# A nanobody against the Smoothievirus minor tail protein

The target is the Smoothievirus minor tail protein, possibly a single domain of it: MTAYAQLNHPEVRVDGNYVVPFNDLIGLIPAEVSAGMDLQVRVPRSGLRGLGRVFEIDYYARQLTIDVEWINVEVKA

The starting nanobody, numbered sequentially rather than by an antibody scheme: EVQLVESGGGTVQPGGSLRLSCEVSGTIYKINPMGWDRQAPGKQRELVATIFPGGYTNYADSVKGRFAISRDKDKNTVYLEMNNLKPEDTAVYYCDVVLRERRGSRGRRSWGQGTQVTVSS

All structures here are predicted, and each swap's effect is inferred from how a model rates the interface, not measured.

## CDR3 and the target's Asp67

Round 1 makes R100Q+G107K in the nanobody's CDR3, and predicted affinity falls sharply. Arg100 forms a salt bridge with the target's Asp67 and lies against its Glu69, while the backbone of Gly107 hydrogen-bonds to Asp67. The variant cannot be placed reliably. Glutamine gives up the charge pairing and lysine adds bulk, so either could be responsible.

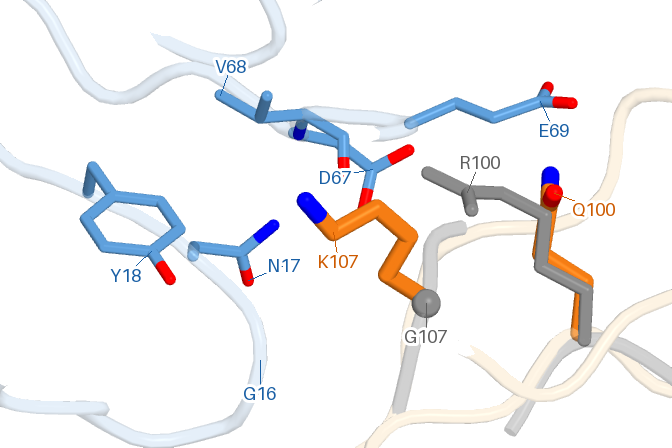
R100Q+G107K laid onto the earlier pose near the target's Asp67, Val68 and Glu69, with old side chains gray, new ones orange and target residues blue. Dashes in these pictures mark polar contacts in a single prediction; the description keeps to bonds found in a majority of the models.

Round 2 tries G107A alone, which ranks lower than the running best, still the starting design. Alanine can make the same backbone bond to the target's Asp67, yet the pose becomes uncertain. The contacts do not show why a methyl group matters in this background.

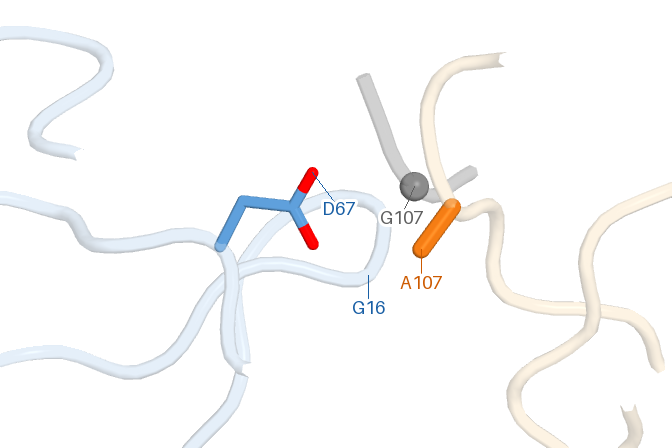
G107A beside the target's Gly16 and Asp67.

With N58R+R106N in round 3, computed binding goes down steeply. Asn58 in CDR2 touches the target's Glu11, and Arg106 in CDR3 hydrogen-bonds to its Asn17 and rests against Phe55 and Asp67. No dependable pose remains. Asparagine may lack the reach of Arg106, but the two swaps cannot be separated.

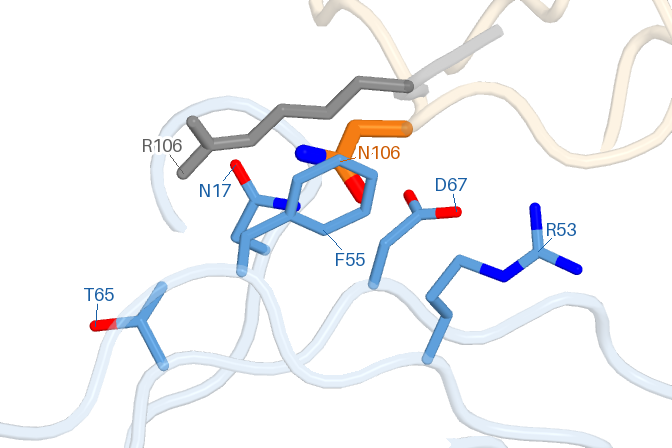
R106N laid onto the earlier pose near the target's Asn17, Phe55 and Asp67.

## Facing the target's Arg13

Round 4, D96T, leaves predicted affinity about level. The CDR3 salt bridge from Asp96 to the target's Arg13 disappears, threonine finds no lasting partner, and the nanobody docks differently. The starting design stays the running best.

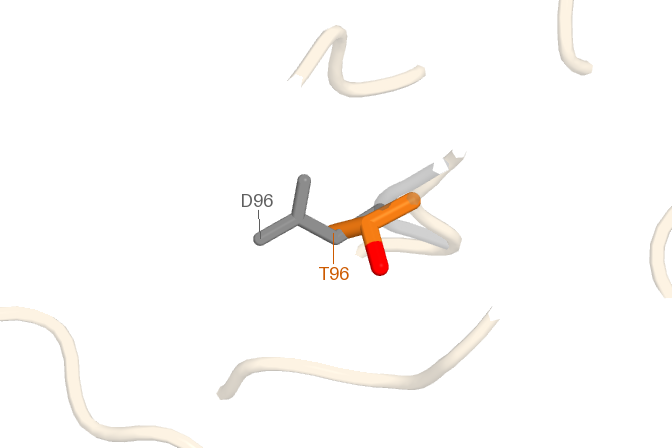
D96T with the old binder laid onto the new pose, where no target residue is close enough to draw.

D96G, in round 5, also ranks about the same and is not kept. Again the bridge to the target's Arg13 is lost and the pose changes. This suggests that Asp96 helps select the original arrangement, even though an alternative fares similarly.

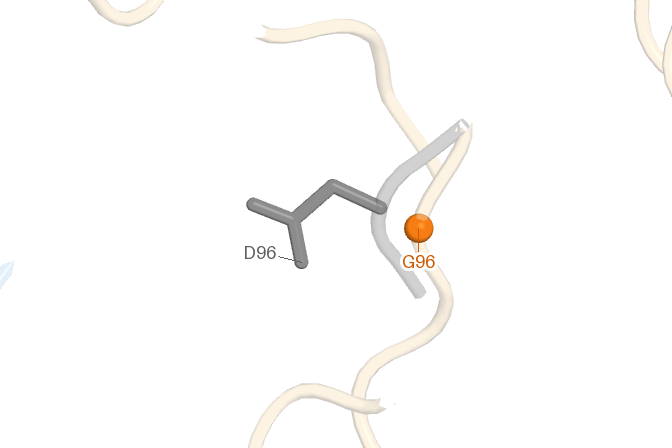
D96G with the old binder laid onto the new pose, with no target residue near enough to show.

## Around Trp70 and the neighboring target surface

Round 6 combines G35V+F52M and ranks far lower. The ring of Phe52 in CDR2 lies against the target's Glu11, Leu48 and Trp70, whereas Gly35 in CDR1 has no regular contact. The variant has no convincing placement. Flexible methionine may replace that flat ring poorly, or valine may disturb the nanobody itself.

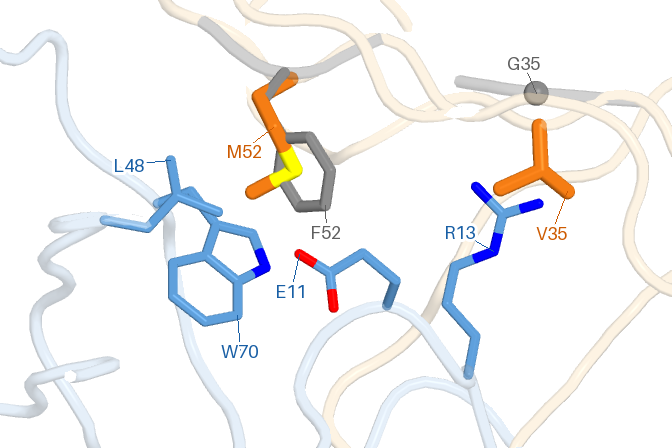
G35V+F52M laid onto the earlier pose near the target's Glu11, Arg13, Leu48 and Trp70.

Predicted affinity falls a long way with G107E in round 7. Where glycine offered its backbone to the target's Asp67, no reliable pose survives. A long acidic side chain beside that carboxylate plausibly brings both crowding and repulsion.

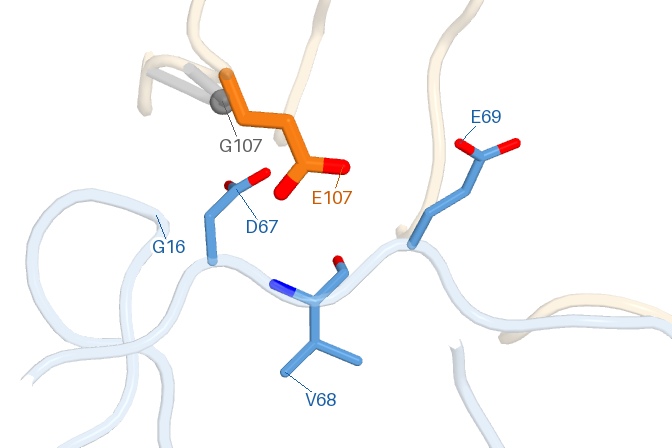
G107E laid onto the earlier pose near the target's Gly16, Asp67 and Glu69.

In round 8, P33R sends computed binding far down. Pro33 in CDR1 nestles against the target's Arg13 and Trp70, and with arginine the docking is unresolved. The swap removes a compact, rigid ring and puts positive charge near Arg13, both likely drawbacks.

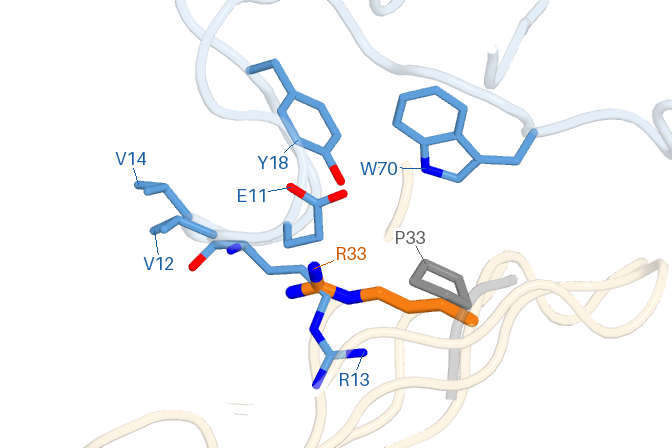
P33R laid onto the earlier pose near the target's Arg13, Tyr18 and Trp70.

Round 9 brings Y56A+G104I, and the design ranks much lower. Tyr56 in CDR2 covers the target's Ser46 and Leu48, while Gly104 in CDR3 only grazes its Arg53. The pose is no longer trustworthy. Lost aromatic surface is one candidate cause, and a stiffer CDR3 is another.

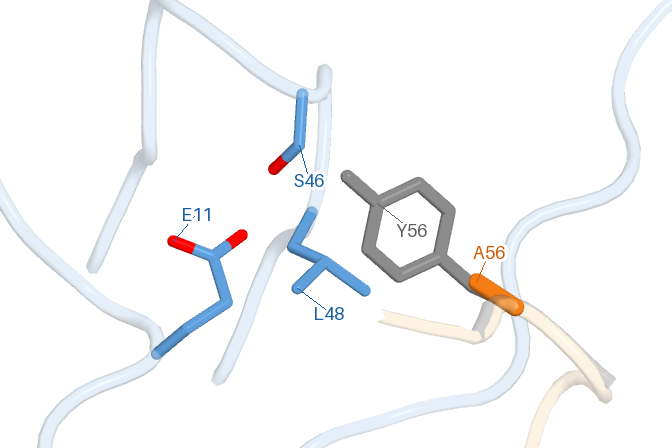
Y56A laid onto the earlier pose near the target's Glu11, Ser46 and Leu48.

## The target's Glu11 to Gly16 loop and its neighbors

Round 10 makes V98N, and predicted affinity rises. Valine in CDR3 simply leans on the target's Arg13 and Gly16. Asparagine stays against Gly16 and hydrogen-bonds to its backbone and to Arg13, so a small amide seems better matched to this polar loop. The nanobody's Arg100 also gains a salt bridge to the target's Glu69. This becomes the running best.

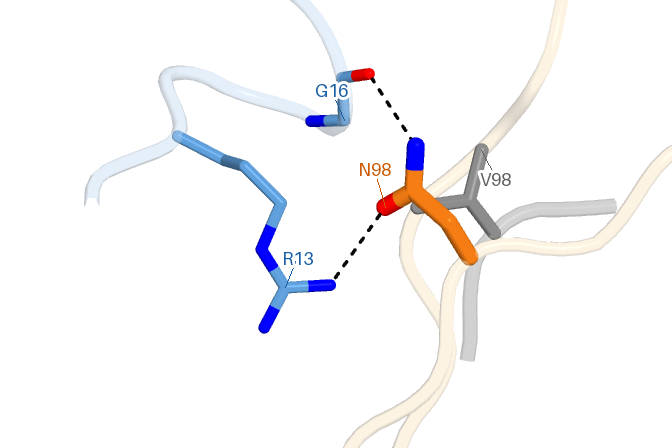
V98N beside the target's Arg13 and Gly16.

P33T, in round 11, ranks far below the running best. Pro33 sits against the target's Arg13, and the threonine variant has no settled pose. Since a small neutral residue fares badly as well as arginine, proline's own shape or backbone restraint probably matters.

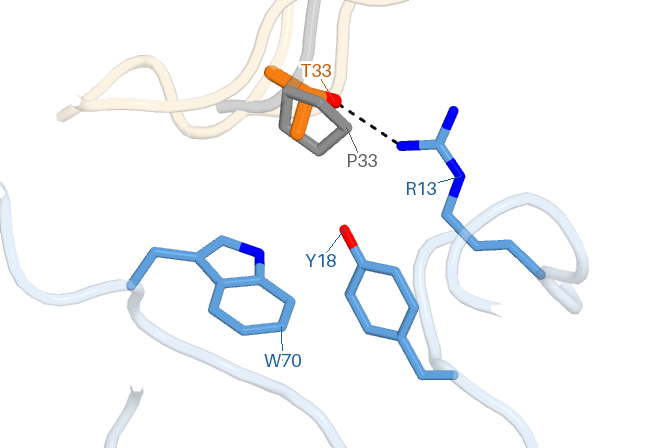
P33T near the target's Arg13, Tyr18 and Trp70.

Round 12 pairs N58T+G107A, and computed binding goes up, so both carry forward. Thr58 touches the target's Glu11 as asparagine did, and Ala107 keeps the backbone bond to its Asp67. The nanobody's framework Leu47 newly reaches the target's Val12. G107A alone ranked lower before V98N was present, so either Thr58 outweighs its cost or its effect depends on the background.

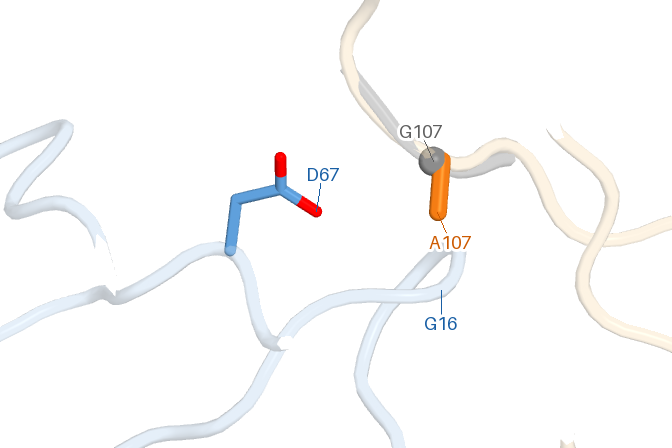
G107A beside the target's Gly16 and Asp67.

Round 13 tests D96M, and predicted affinity falls heavily. Methionine cannot reproduce the salt bridge to the target's Arg13, and no credible pose emerges. Threonine and glycine lost that bridge without a drop, so methionine's bulk or the newer background may contribute.

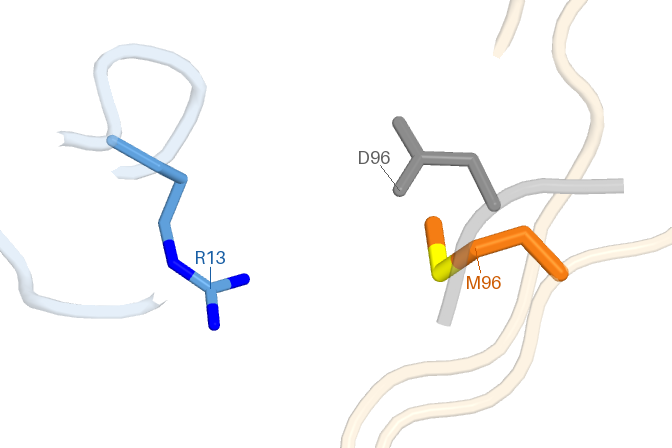
D96M beside the target's Arg13.

P33R returns in round 14 and again ranks far lower. Proline's contact with the target's Arg13 gives way to an uncertain placement. The swaps gained elsewhere have not made this position more tolerant.

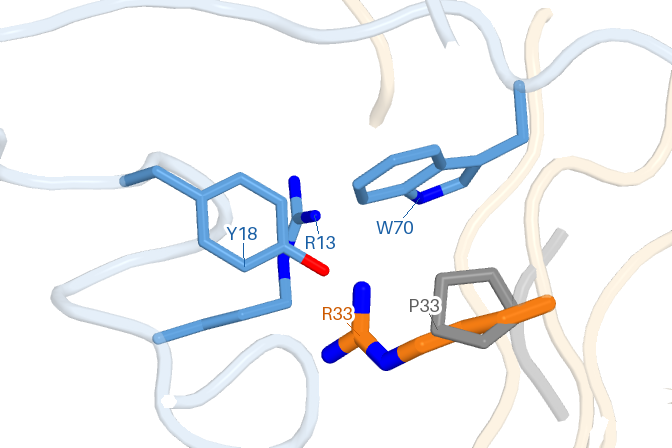
P33R near the target's Arg13, Tyr18 and Trp70.

## Along the target's Asp67 to Trp70 strand and across to Arg13

With K30S+A107S in round 15, computed binding is essentially unchanged. Serine in CDR1 gives up Lys30's salt bridge and packing with the target's Glu69, while Ser107 keeps the backbone bond to its Asp67 and adds a side-chain hydrogen bond. The nanobody's Leu47 leaves the target's Val12, and Arg100 loses a bond to the target's Val68 backbone. Gains and losses may cancel, and neither swap is kept.

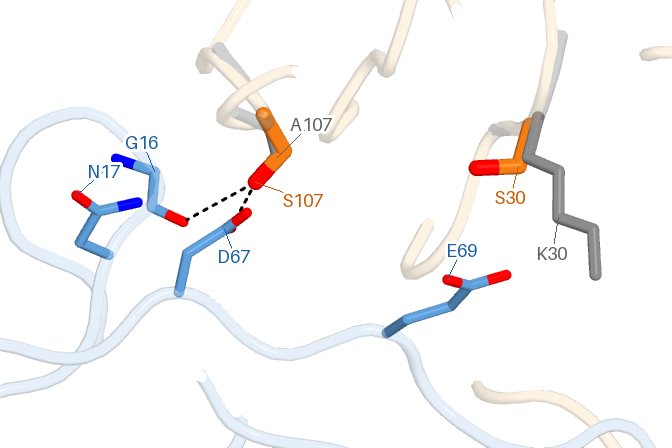
K30S+A107S near the target's Asn17, Asp67 and Glu69.

Round 16, T50R, makes predicted affinity fall sharply. Arginine in CDR2 touches the target's Glu11 as threonine did, but forms no salt bridge and brings its charge close to the target's Arg13. The nanobody's Asn98 settles against Arg13, while Pro33, Leu47 and Phe52 lose contact with the target's Arg13, Val12 and Glu11 respectively. Repulsion and crowding are the likely causes.

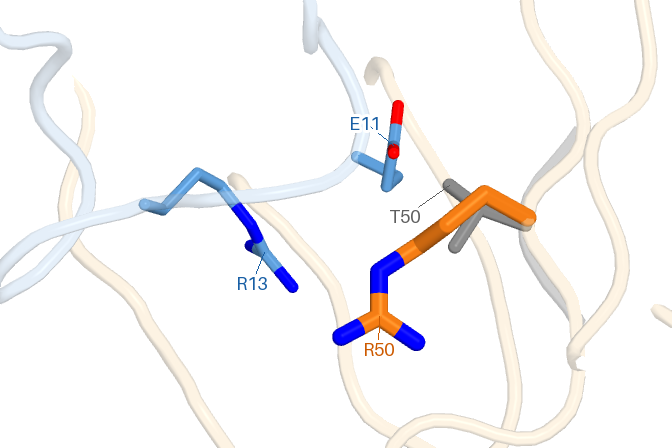
T50R beside the target's Glu11 and Arg13.

D96E+R109N, in round 17, ranks much lower. Glu96 retains the salt bridge to the target's Arg13. Asn109 only touches the target's Gly16, giving up arginine's bond to the Arg13 backbone and its contact with Asp15. The nanobody's Pro33, Leu47 and Thr50 also lose contacts along that loop. Removing the like charge near Arg13 is not enough here, though the longer Glu96 may share the blame.

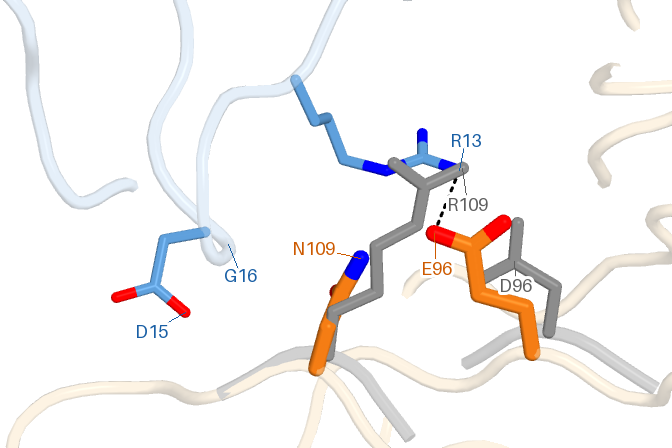
D96E+R109N near the target's Arg13, Asp15 and Gly16.

Round 18 makes N32D in CDR1, and the design ranks higher and becomes the running best. Aspartate stays against the target's Trp70 but loses asparagine's hydrogen bond to its backbone. The nanobody's Tyr29 gains a hydrogen bond to the target's Glu69, and Asn98 lies against its Arg13. Meanwhile, the nanobody's Thr50 and Phe52 leave the target's Glu11, and Pro53 leaves its Asn72. The benefit may come from this resettling, since the aspartate's own contacts do not explain it.

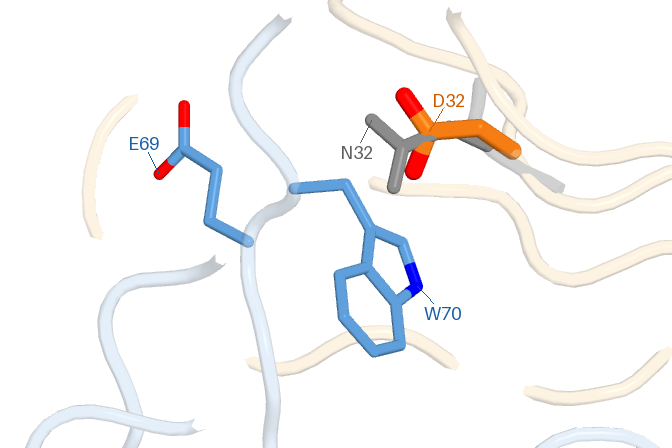
N32D beside the target's Glu69 and Trp70.

## What the target wants

The overall best carries N32D+N58T+V98N+G107A, ranks far higher than the start and has a confidently predicted interface: EVQLVESGGGTVQPGGSLRLSCEVSGTIYKIDPMGWDRQAPGKQRELVATIFPGGYTTYADSVKGRFAISRDKDKNTVYLEMNNLKPEDTAVYYCDVNLRERRGSRARRSWGQGTQVTVSS

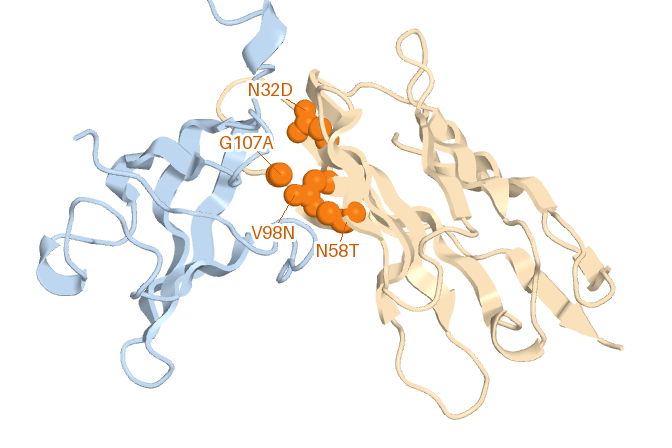
The final complex, with the target pale blue, the nanobody pale orange and side chains that differ from the start as orange spheres.

At the target's Arg13 loop, the predictions favor a small amide at nanobody position 98, proline at 33 and aspartate at 96 to preserve this pose. They disfavor arginine at 33 or 50, threonine at 33 and methionine at 96. The nanobody's Arg109 stays despite its like charge, bonding to the Arg13 backbone.

Along the target's acidic Asp67 and Glu69, the favored design offers Arg100, Arg106, Lys30 and the hydrogen-bonding Tyr29, although Lys30 can be traded away alongside A107S. Nanobody position 107 binds through its backbone and appears to need a small residue. Alanine and serine fit in later backgrounds, while the glutamate and lysine variants rank far lower.

Over the target's Trp70, Leu48 and Ser46, the predictions favor the rings of the nanobody's Phe52, Pro53 and Tyr56, with Asp32 against Trp70 and Thr58 at the target's Glu11. The evidence for Phe52, Tyr56, Thr58 and the CDR3 arginines comes only from paired swaps, and Pro53 and Tyr29 were never varied, so their individual importance is less certain.